Side-chain replacements in a minibinder against ribonuclease H

The target was ribonuclease H from Nitrosomonas eutropha, an enzyme that cleaves the RNA strand of RNA–DNA hybrids. The site consisted mostly of loops, together with parts of the neighboring helices. All structures and outcomes described here were computed, and no affinity was measured.

Target sequence: MQLKSDMKRVEIFTDGACKGNPGPGGWGVCLHFNGETREFFGGEPVTTNNRMELLAAIRALQELESLEDNGQQHLQVQLHTDSQYVQKGISEWIHGWKKRGWRTADKKPVKNEALWRELDDLSQRHQVEWFWVRGHNGHAGNERADRLANQGVESVLSKKAD

Starting binder, 66 residues: QRERDPRYIIEFYEQVKRELGEEHALVIRNILVEARKKGYGRIAYEFLSKMPVEERREFILEVMEQ

Structure prediction before any mutation:
Amino acid sequence: MQLKSDMKRVEIFTDGACKGNPGPGGWGVCLHFNGETREFFGGEPVTTNNRMELLAAIRALQELESLEDNGQQHLQVQLHTDSQYVQKGISEWIHGWKKRGWRTADKKPVKNEALWRELDDLSQRHQVEWFWVRGHNGHAGNERADRLANQGVESVLSKKAD
Amino acid sequence: QRERDPRYIIEFYEQVKRELGEEHALVIRNILVEARKKGYGRIAYEFLSKMPVEERREFILEVMEQ
């Protein structure tokens, strides 16, 4: 017997930004749930584009804990990213990495392993549907996440200590 | 130019060299030198120095091509 789920939809837009590679970077999340919008961002003074894209997705999925109301709500997550790195890793590369104990086929360490492990764990805890978005397509959620990521960069740069 | 690195860069370079070897240490030095030129060298140092050693190793590998 198939029971219809009473899952609630969460729509998430994420983006990462980095000035230089490596350089100061930021991440942004725009999350829509139950008629409300949550927006948050962060940054790191030395990072890469790929790290910021991963961290944006991680922070977005971590926020879901506060939405589940102690397990009383089941969430269907629609996560939008324009990162081919995140999409390919989650949908393709991660299967091989897990089979090989988090090594590449050449037996080298997987780059960003800690972040990938965390993202994998989070994405398995929820029903996540991934949407790859082409950059600069004008979608409001994507544009908002982009602005939040840039706020993350600016927040790091505004804290100079030299 | 004969300008010397600041002490915090020299000391962190030596720390990373002991932990991960000279190749990794040179990457860290270059990152800190560039950050210092842009006015956030100590912020970058504090961030990198608080990073766990294995996470720092993974970060350096991402910066390097292989």
């Amino acid at each position: 017997m198939q029971l219809k789920s009473d899952m609630k939809r969460v729509e998430i837009f994420t983006d990462g930004a980095c000035k230089g590679n490596p350089g100061p970077g930021g991440w942004g999340v725009c999350l829509h749930f139950n008629g409300e919008t949550r927006e948050f961002f962060g940054g790191e003074p030395v990072t890469t584009n790929n790290r910021m894209e991963l961290l944006a997705a991680i922070r977005a999925l971590q926020e879901l804990e506060s939405l589940e109301d102690n397990g009383q709500q089941h969430l269907q997550v629609q996560l939008h990213t324009d990162s081919q790195y995140v999409q390919k890793g989650i949908s393709e590369w991660i299967h091989g990495w897990k089979k090989r104990g988090w090594r590449t086929a050449d037996k080298k360490p997987v780059k960003n392993e800690a972040l990938w492990r965390e993202l994998d764990d989070l994405s398995q805890r929820h029903q996540v549907e991934w949407f790859w978005v082409r950059g600069h397509n004008g979608h409001a959620g994507n544009e908002r996440a982009d602005r939040l990521a840039n706020q993350g960069v600016e927040s790091v740069l505004s804290k100079k200590a030299d | 130019q004969r300008e010397r690195d600041p002490r915090y860069i020299i000391e962190f370079y030596e720390q990373v060299k002991r932990e991960l070897g000279e190749e990794h240490a040179l990457v860290i030095r270059n990152i800190l030198v560039e950050a210092r030129k842009k006015g956030y060298g100590r912020i970058a140092y504090e961030f990198l120095s608080k990073m766990p050693v294995e996470e720092r190793r993974e970060f350096i590998l991402e910066v390097m091509e292989q």

The first step changed binder isoleucine 43 to leucine and glutamate 58 to aspartate. Ile43, in helix 3, had rested against target Pro45, Lys159 and Ala161, while Glu58, in helix 4, lay near the like-charged target Glu113. Predicted affinity rose, and the variant became the working design. Leu43 kept the Pro45 and Lys159 contacts, and Asp58 met target Asn112 and hydrogen-bonded to the backbone of Glu113 and Ala114. The shorter acid may have traded repulsion for hydrogen bonds, although neither replacement was tested alone.

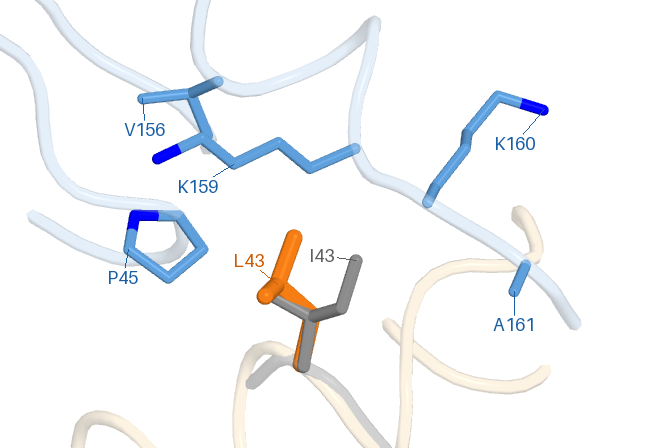
Isoleucine 43 (gray) to leucine (orange), with target residues including Pro45, Lys159 and Ala161 in blue. Each close-up shows one of several predicted models, with close polar atoms joined by dashes; the text counts only contacts that most of the models share.

The second step changed arginine 4, a loop residue without steady target contact, and phenylalanine 47, which lay against target Glu44 and Pro45, both to histidine. Predicted affinity was essentially unchanged, and neither was kept. His47 retained both contacts from helix 3 and hydrogen-bonded to Glu44, suggesting that either ring could fit.

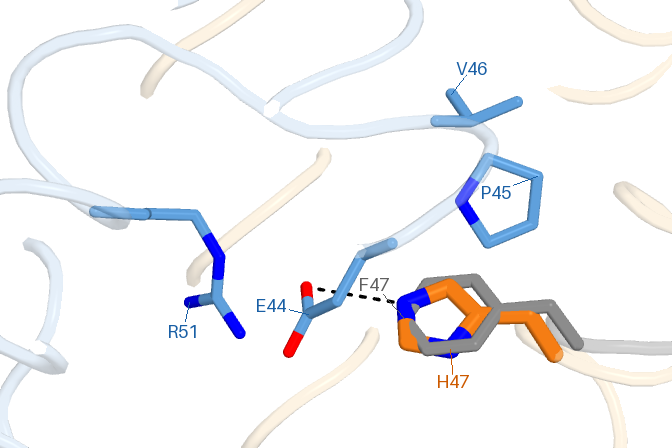
Phenylalanine 47 to histidine, beside target Glu44, Pro45 and Val46.

Next, in helix 4, leucine 61 was changed to methionine and glutamate 65 to serine. Leu61 had touched target Pro109, and Glu65 had formed a salt bridge with target Lys111. The calculation was indifferent, so the working design stood. Met61 additionally reached Lys111, and Ser65 hydrogen-bonded to that lysine, perhaps offsetting the lost salt bridge.

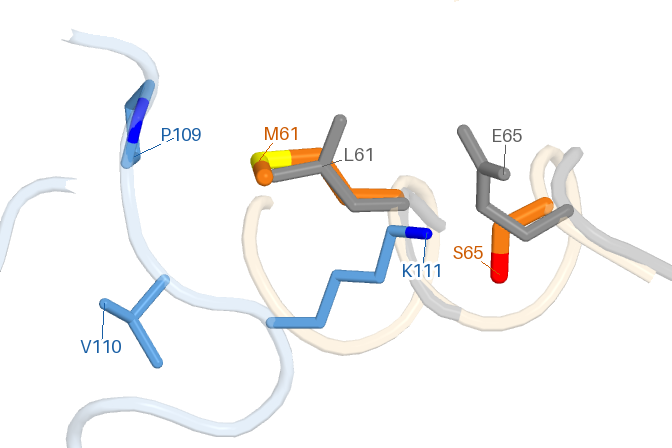
Leucine 61 to methionine and glutamate 65 to serine, near target Pro109 and Lys111.

The fourth step changed arginine 42 and aspartate 58 to histidine. Arg42, in helix 3, had made a backbone hydrogen bond to target Asp162, and Asp58 had engaged the backbone of target Glu113 and Ala114. The pair was predicted to weaken binding and was dropped. His42 only grazed target Ala161, and His58 touched Glu113 without those bonds. A small carboxylate probably suited the backbone amides better, though losses elsewhere may have contributed.

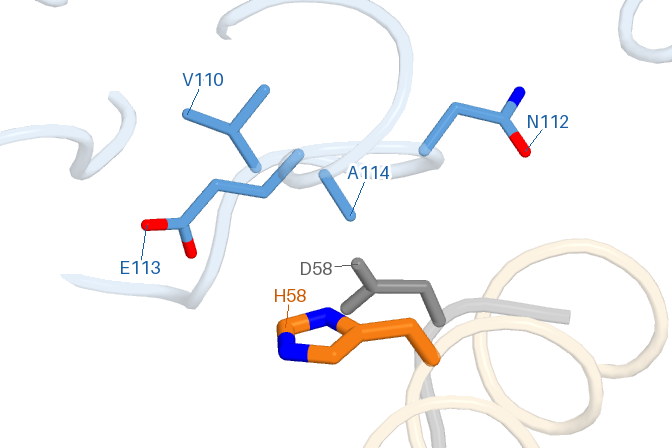
Aspartate 58 to histidine, with target Asn112, Glu113 and Ala114.

The fifth step changed leucine 43 to tyrosine and glutamate 62 to alanine. Leu43 had contacted target Pro45 and Lys159; Glu62, in helix 4, had lain against target Thr48 and hydrogen-bonded to Asn50 and Asn112. Predicted affinity held level, and neither was adopted. Tyr43 added target Val156 to its contacts, whereas Ala62 scarcely reached the target, so a gain may have masked a loss.

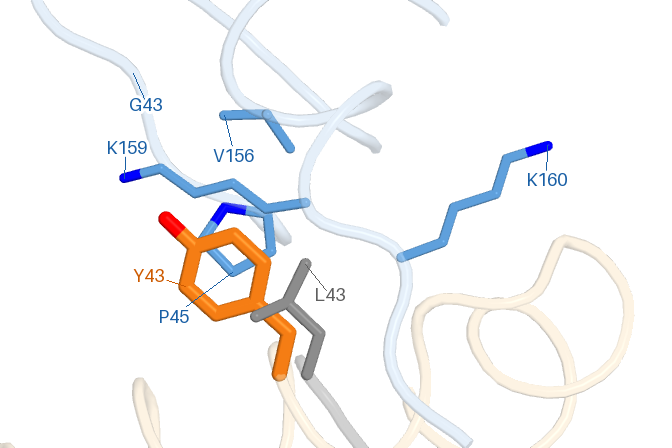
Leucine 43 to tyrosine, among target Pro45, Val156 and Lys159.

Leucine 26 was then changed to glutamate, and glutamate 62 to aspartate. Leu26, in helix 2, had no stable target partner, while Glu62 held the two target asparagines. Predicted affinity fell, and the working design remained. Glu26 stayed out of contact, and Asp62 formed a salt bridge with target Lys111 in place of the earlier bonds. Shorter reach was a plausible cause, but since alanine had been tolerated, the new charge at binder position 26 may also have mattered.

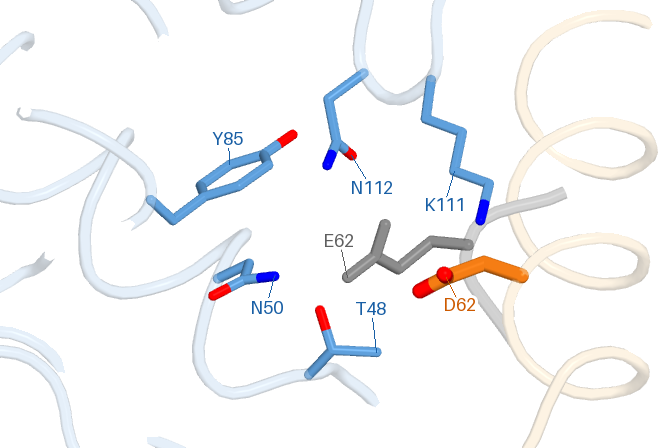
Glutamate 62 to aspartate, with target Thr48, Asn50, Lys111 and Asn112.

The seventh step changed glutamate 62 to tyrosine and valine 63 to serine. Glu62 had contacted target Thr48, Asn50 and Asn112, and Val63 had covered target Pro22. The calculation strongly disfavored the variant, which was discarded. Tyr62 still hydrogen-bonded to Asn50 but not Asn112, and Ser63 merely brushed Pro22. Polar and nonpolar losses may have compounded each other.

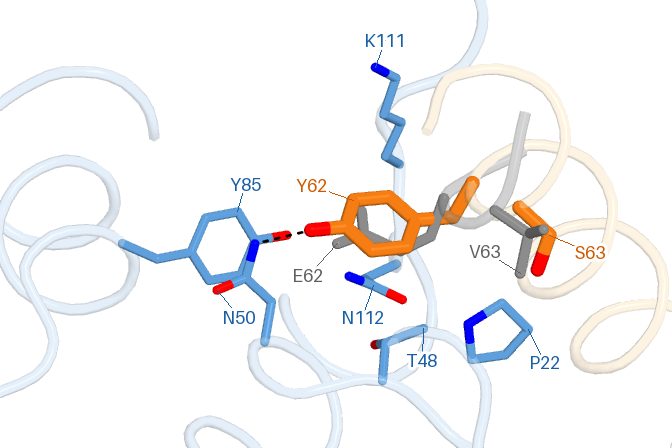
Glutamate 62 to tyrosine and valine 63 to serine, near target Pro22, Thr48 and Asn50.

The eighth step changed alanine 35 to methionine and tyrosine 40 to leucine. Ala35, in helix 2, had made no consistent contact; Tyr40, in helix 3, had touched target Pro24 and made a backbone hydrogen bond to target Asp162. The pair was predicted to strengthen binding and entered the working design. Met35 reached target Gly23 and Val46, and Leu40 lay against target Pro24 and Lys160, while binder Ile31 lost its contacts. Better nonpolar coverage of these loops was a likely reason, though the two contributions could not be separated.

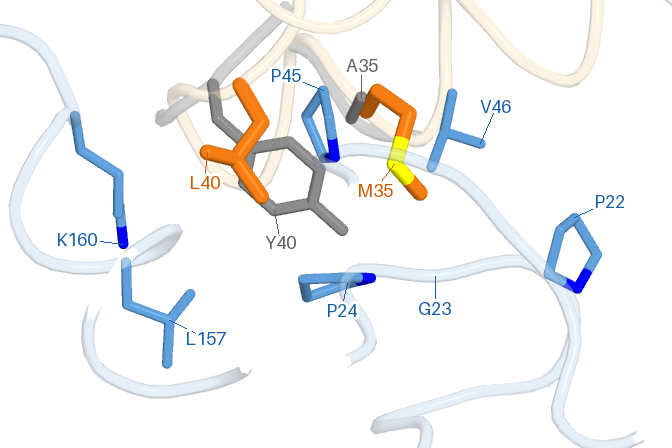
Alanine 35 to methionine and tyrosine 40 to leucine, with target Gly23, Pro24, Val46 and Lys160.

In the ninth step, methionine 51 was changed to tyrosine and glutamate 62 to tryptophan. Met51, in a binder loop, had grazed target Arg51, and Glu62 had been hydrogen-bonded to target Thr48 and Asn112. Predicted affinity fell sharply, and both were rejected. The binder could not be placed reliably, leaving its contacts unknown; an indole may have been too bulky for this polar site.

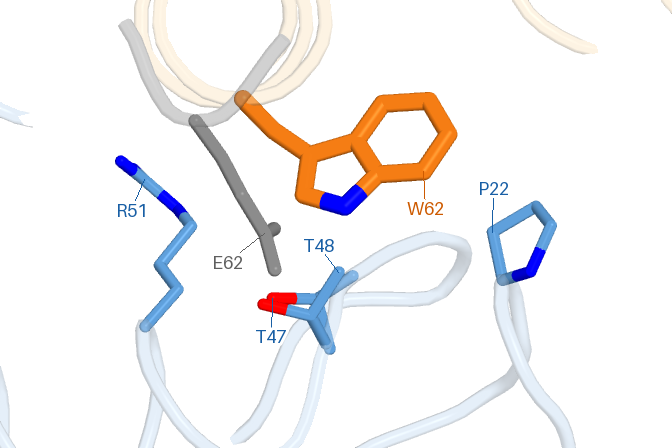
Glutamate 62 to tryptophan, with the old binder superposed on the new pose, near target Thr47, Thr48 and Arg51.

The tenth step changed alanine 44 to phenylalanine and arginine 57 to glycine. Binder Ala44 had sat against target Val46, and Arg57 had only skimmed target Glu113. This variant was heavily disfavored by the calculation and set aside. No trustworthy arrangement of the complex emerged. The ring might have crowded the interface at helix 3, or glycine might have destabilized helix 4.

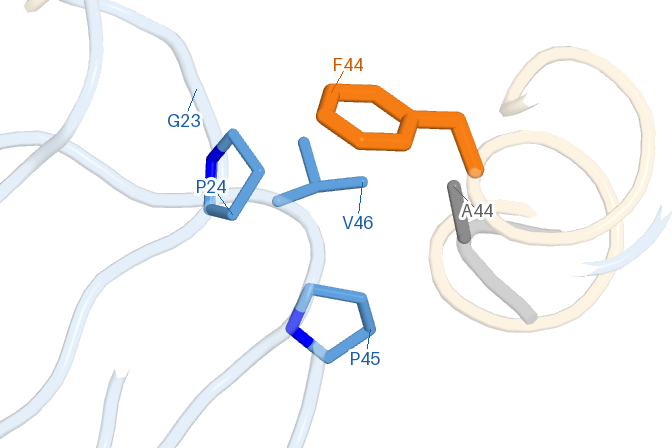
Alanine 44 to phenylalanine, beside target Pro24, Pro45 and Val46.

The eleventh step combined phenylalanine 47 to histidine with glutamate 65 to serine. Phe47 had touched target Glu44, Pro45 and Val46, and Glu65 had paired with target Lys111. Predicted affinity rose slightly, and both were carried forward. His47 kept the Glu44 and Pro45 contacts, and Ser65 hydrogen-bonded to Lys111. Each had appeared earlier in a neutral pair, and the contacts did not explain the small gain.

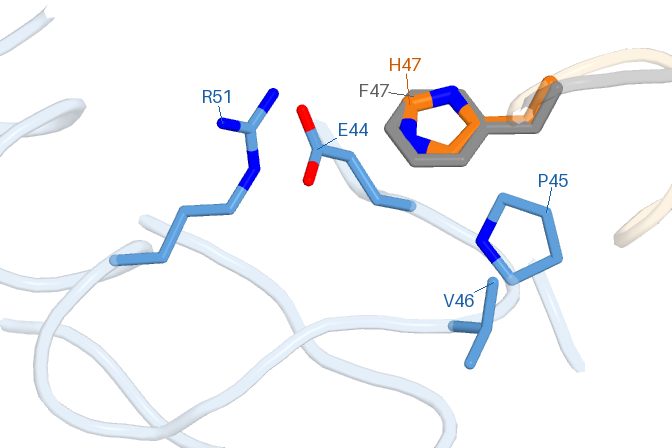
Phenylalanine 47 to histidine, with target Glu44, Pro45, Val46 and Arg51.

The twelfth step changed glutamate 34 to lysine and leucine 61 to methionine. Glu34, in helix 2, had lacked a steady target partner, and Leu61 had touched target Pro109. The calculation showed no preference, and neither was kept. Lys34 found no partner either, and Met61 added target Lys111 without evident benefit.

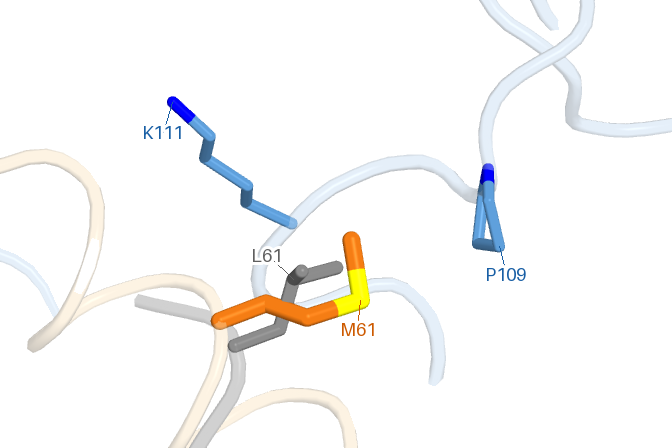
Leucine 61 to methionine, beside target Pro109 and Lys111.

Glutamine 15 to isoleucine was then paired with leucine 61 to methionine. Gln15, in helix 1, had been clear of the target, and Leu61 had rested on target Pro109. Predicted affinity hardly moved, leaving the working design intact. Ile15 made no lasting contact and Met61 touched only Pro109, apparently doing the same job as leucine.

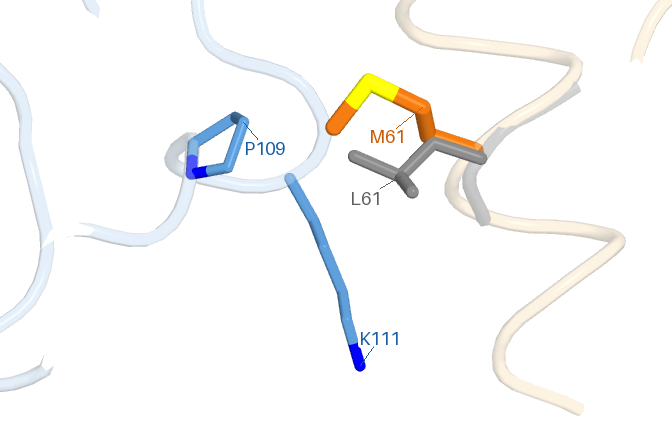
Target Pro109 and Lys111 alongside the replacement of leucine 61 by methionine.

The fourteenth step changed lysine 38 to leucine and leucine 61 to methionine. Lys38, in helix 2, had made a backbone hydrogen bond to target Lys160, and Leu61 had contacted target Pro109. Predicted binding stayed about the same, and neither was retained. Leu38 lightly touched target Pro24 and Lys160, and Met61 stayed on Pro109. New packing against target Arg51 may have balanced the polar bonds lost.

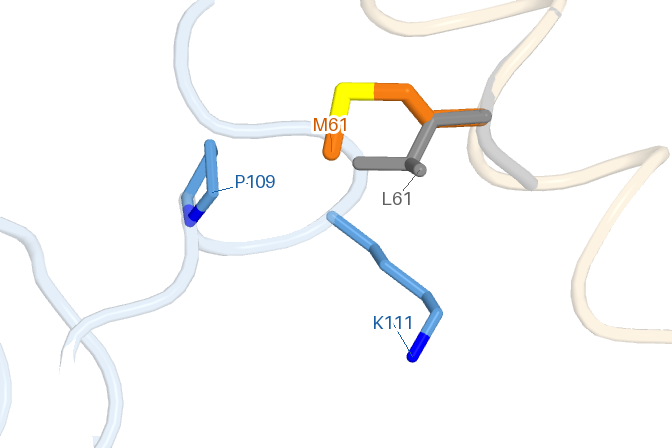
Leucine 61 to methionine, shown with target Pro109 and Lys111.

The best design was therefore that of the eleventh step, carrying Met35, Leu40, Leu43, His47, Asp58 and Ser65. Its interface was confidently modelled, and its predicted affinity was far above that of the start.

Final binder: QRERDPRYIIEFYEQVKRELGEEHALVIRNILVEMRKKGLGRLAYEHLSKMPVEERRDFILEVMSQ

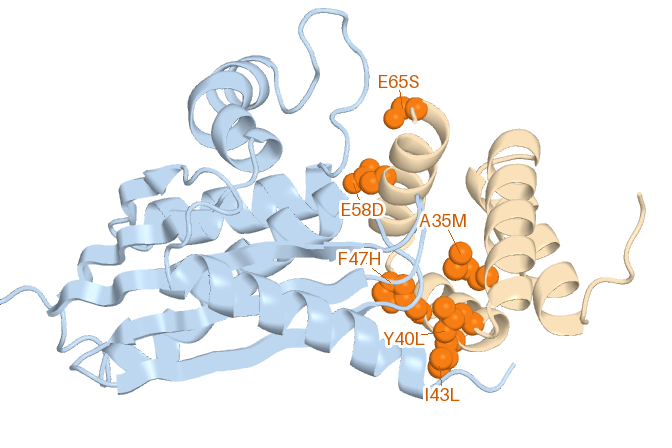
The final complex, with the target pale blue, the binder pale orange and side chains differing from the start as orange spheres.

Overall, the predictions favored nonpolar side chains at binder positions 35, 40, 43, 48, 59 and 63, covering the target loops around Pro22, Pro24, Pro45 and Val46, with a small alanine at position 44. Along helix 4, they favored aspartate at 58 against the backbone of target Glu113 and Ala114, and glutamate at 62 reaching target Thr48 and Asn112, while binder Glu55 paired with target Arg51. Histidine at 47 and serine at 65 together held a slight advantage, and position 61 accepted leucine or methionine. Because every replacement came in a pair, the cautions were tentative: the calculation disfavored designs with aromatic bulk at 44 or 62, aspartate at 62, histidine at 58, glycine at 57 or serine at 63.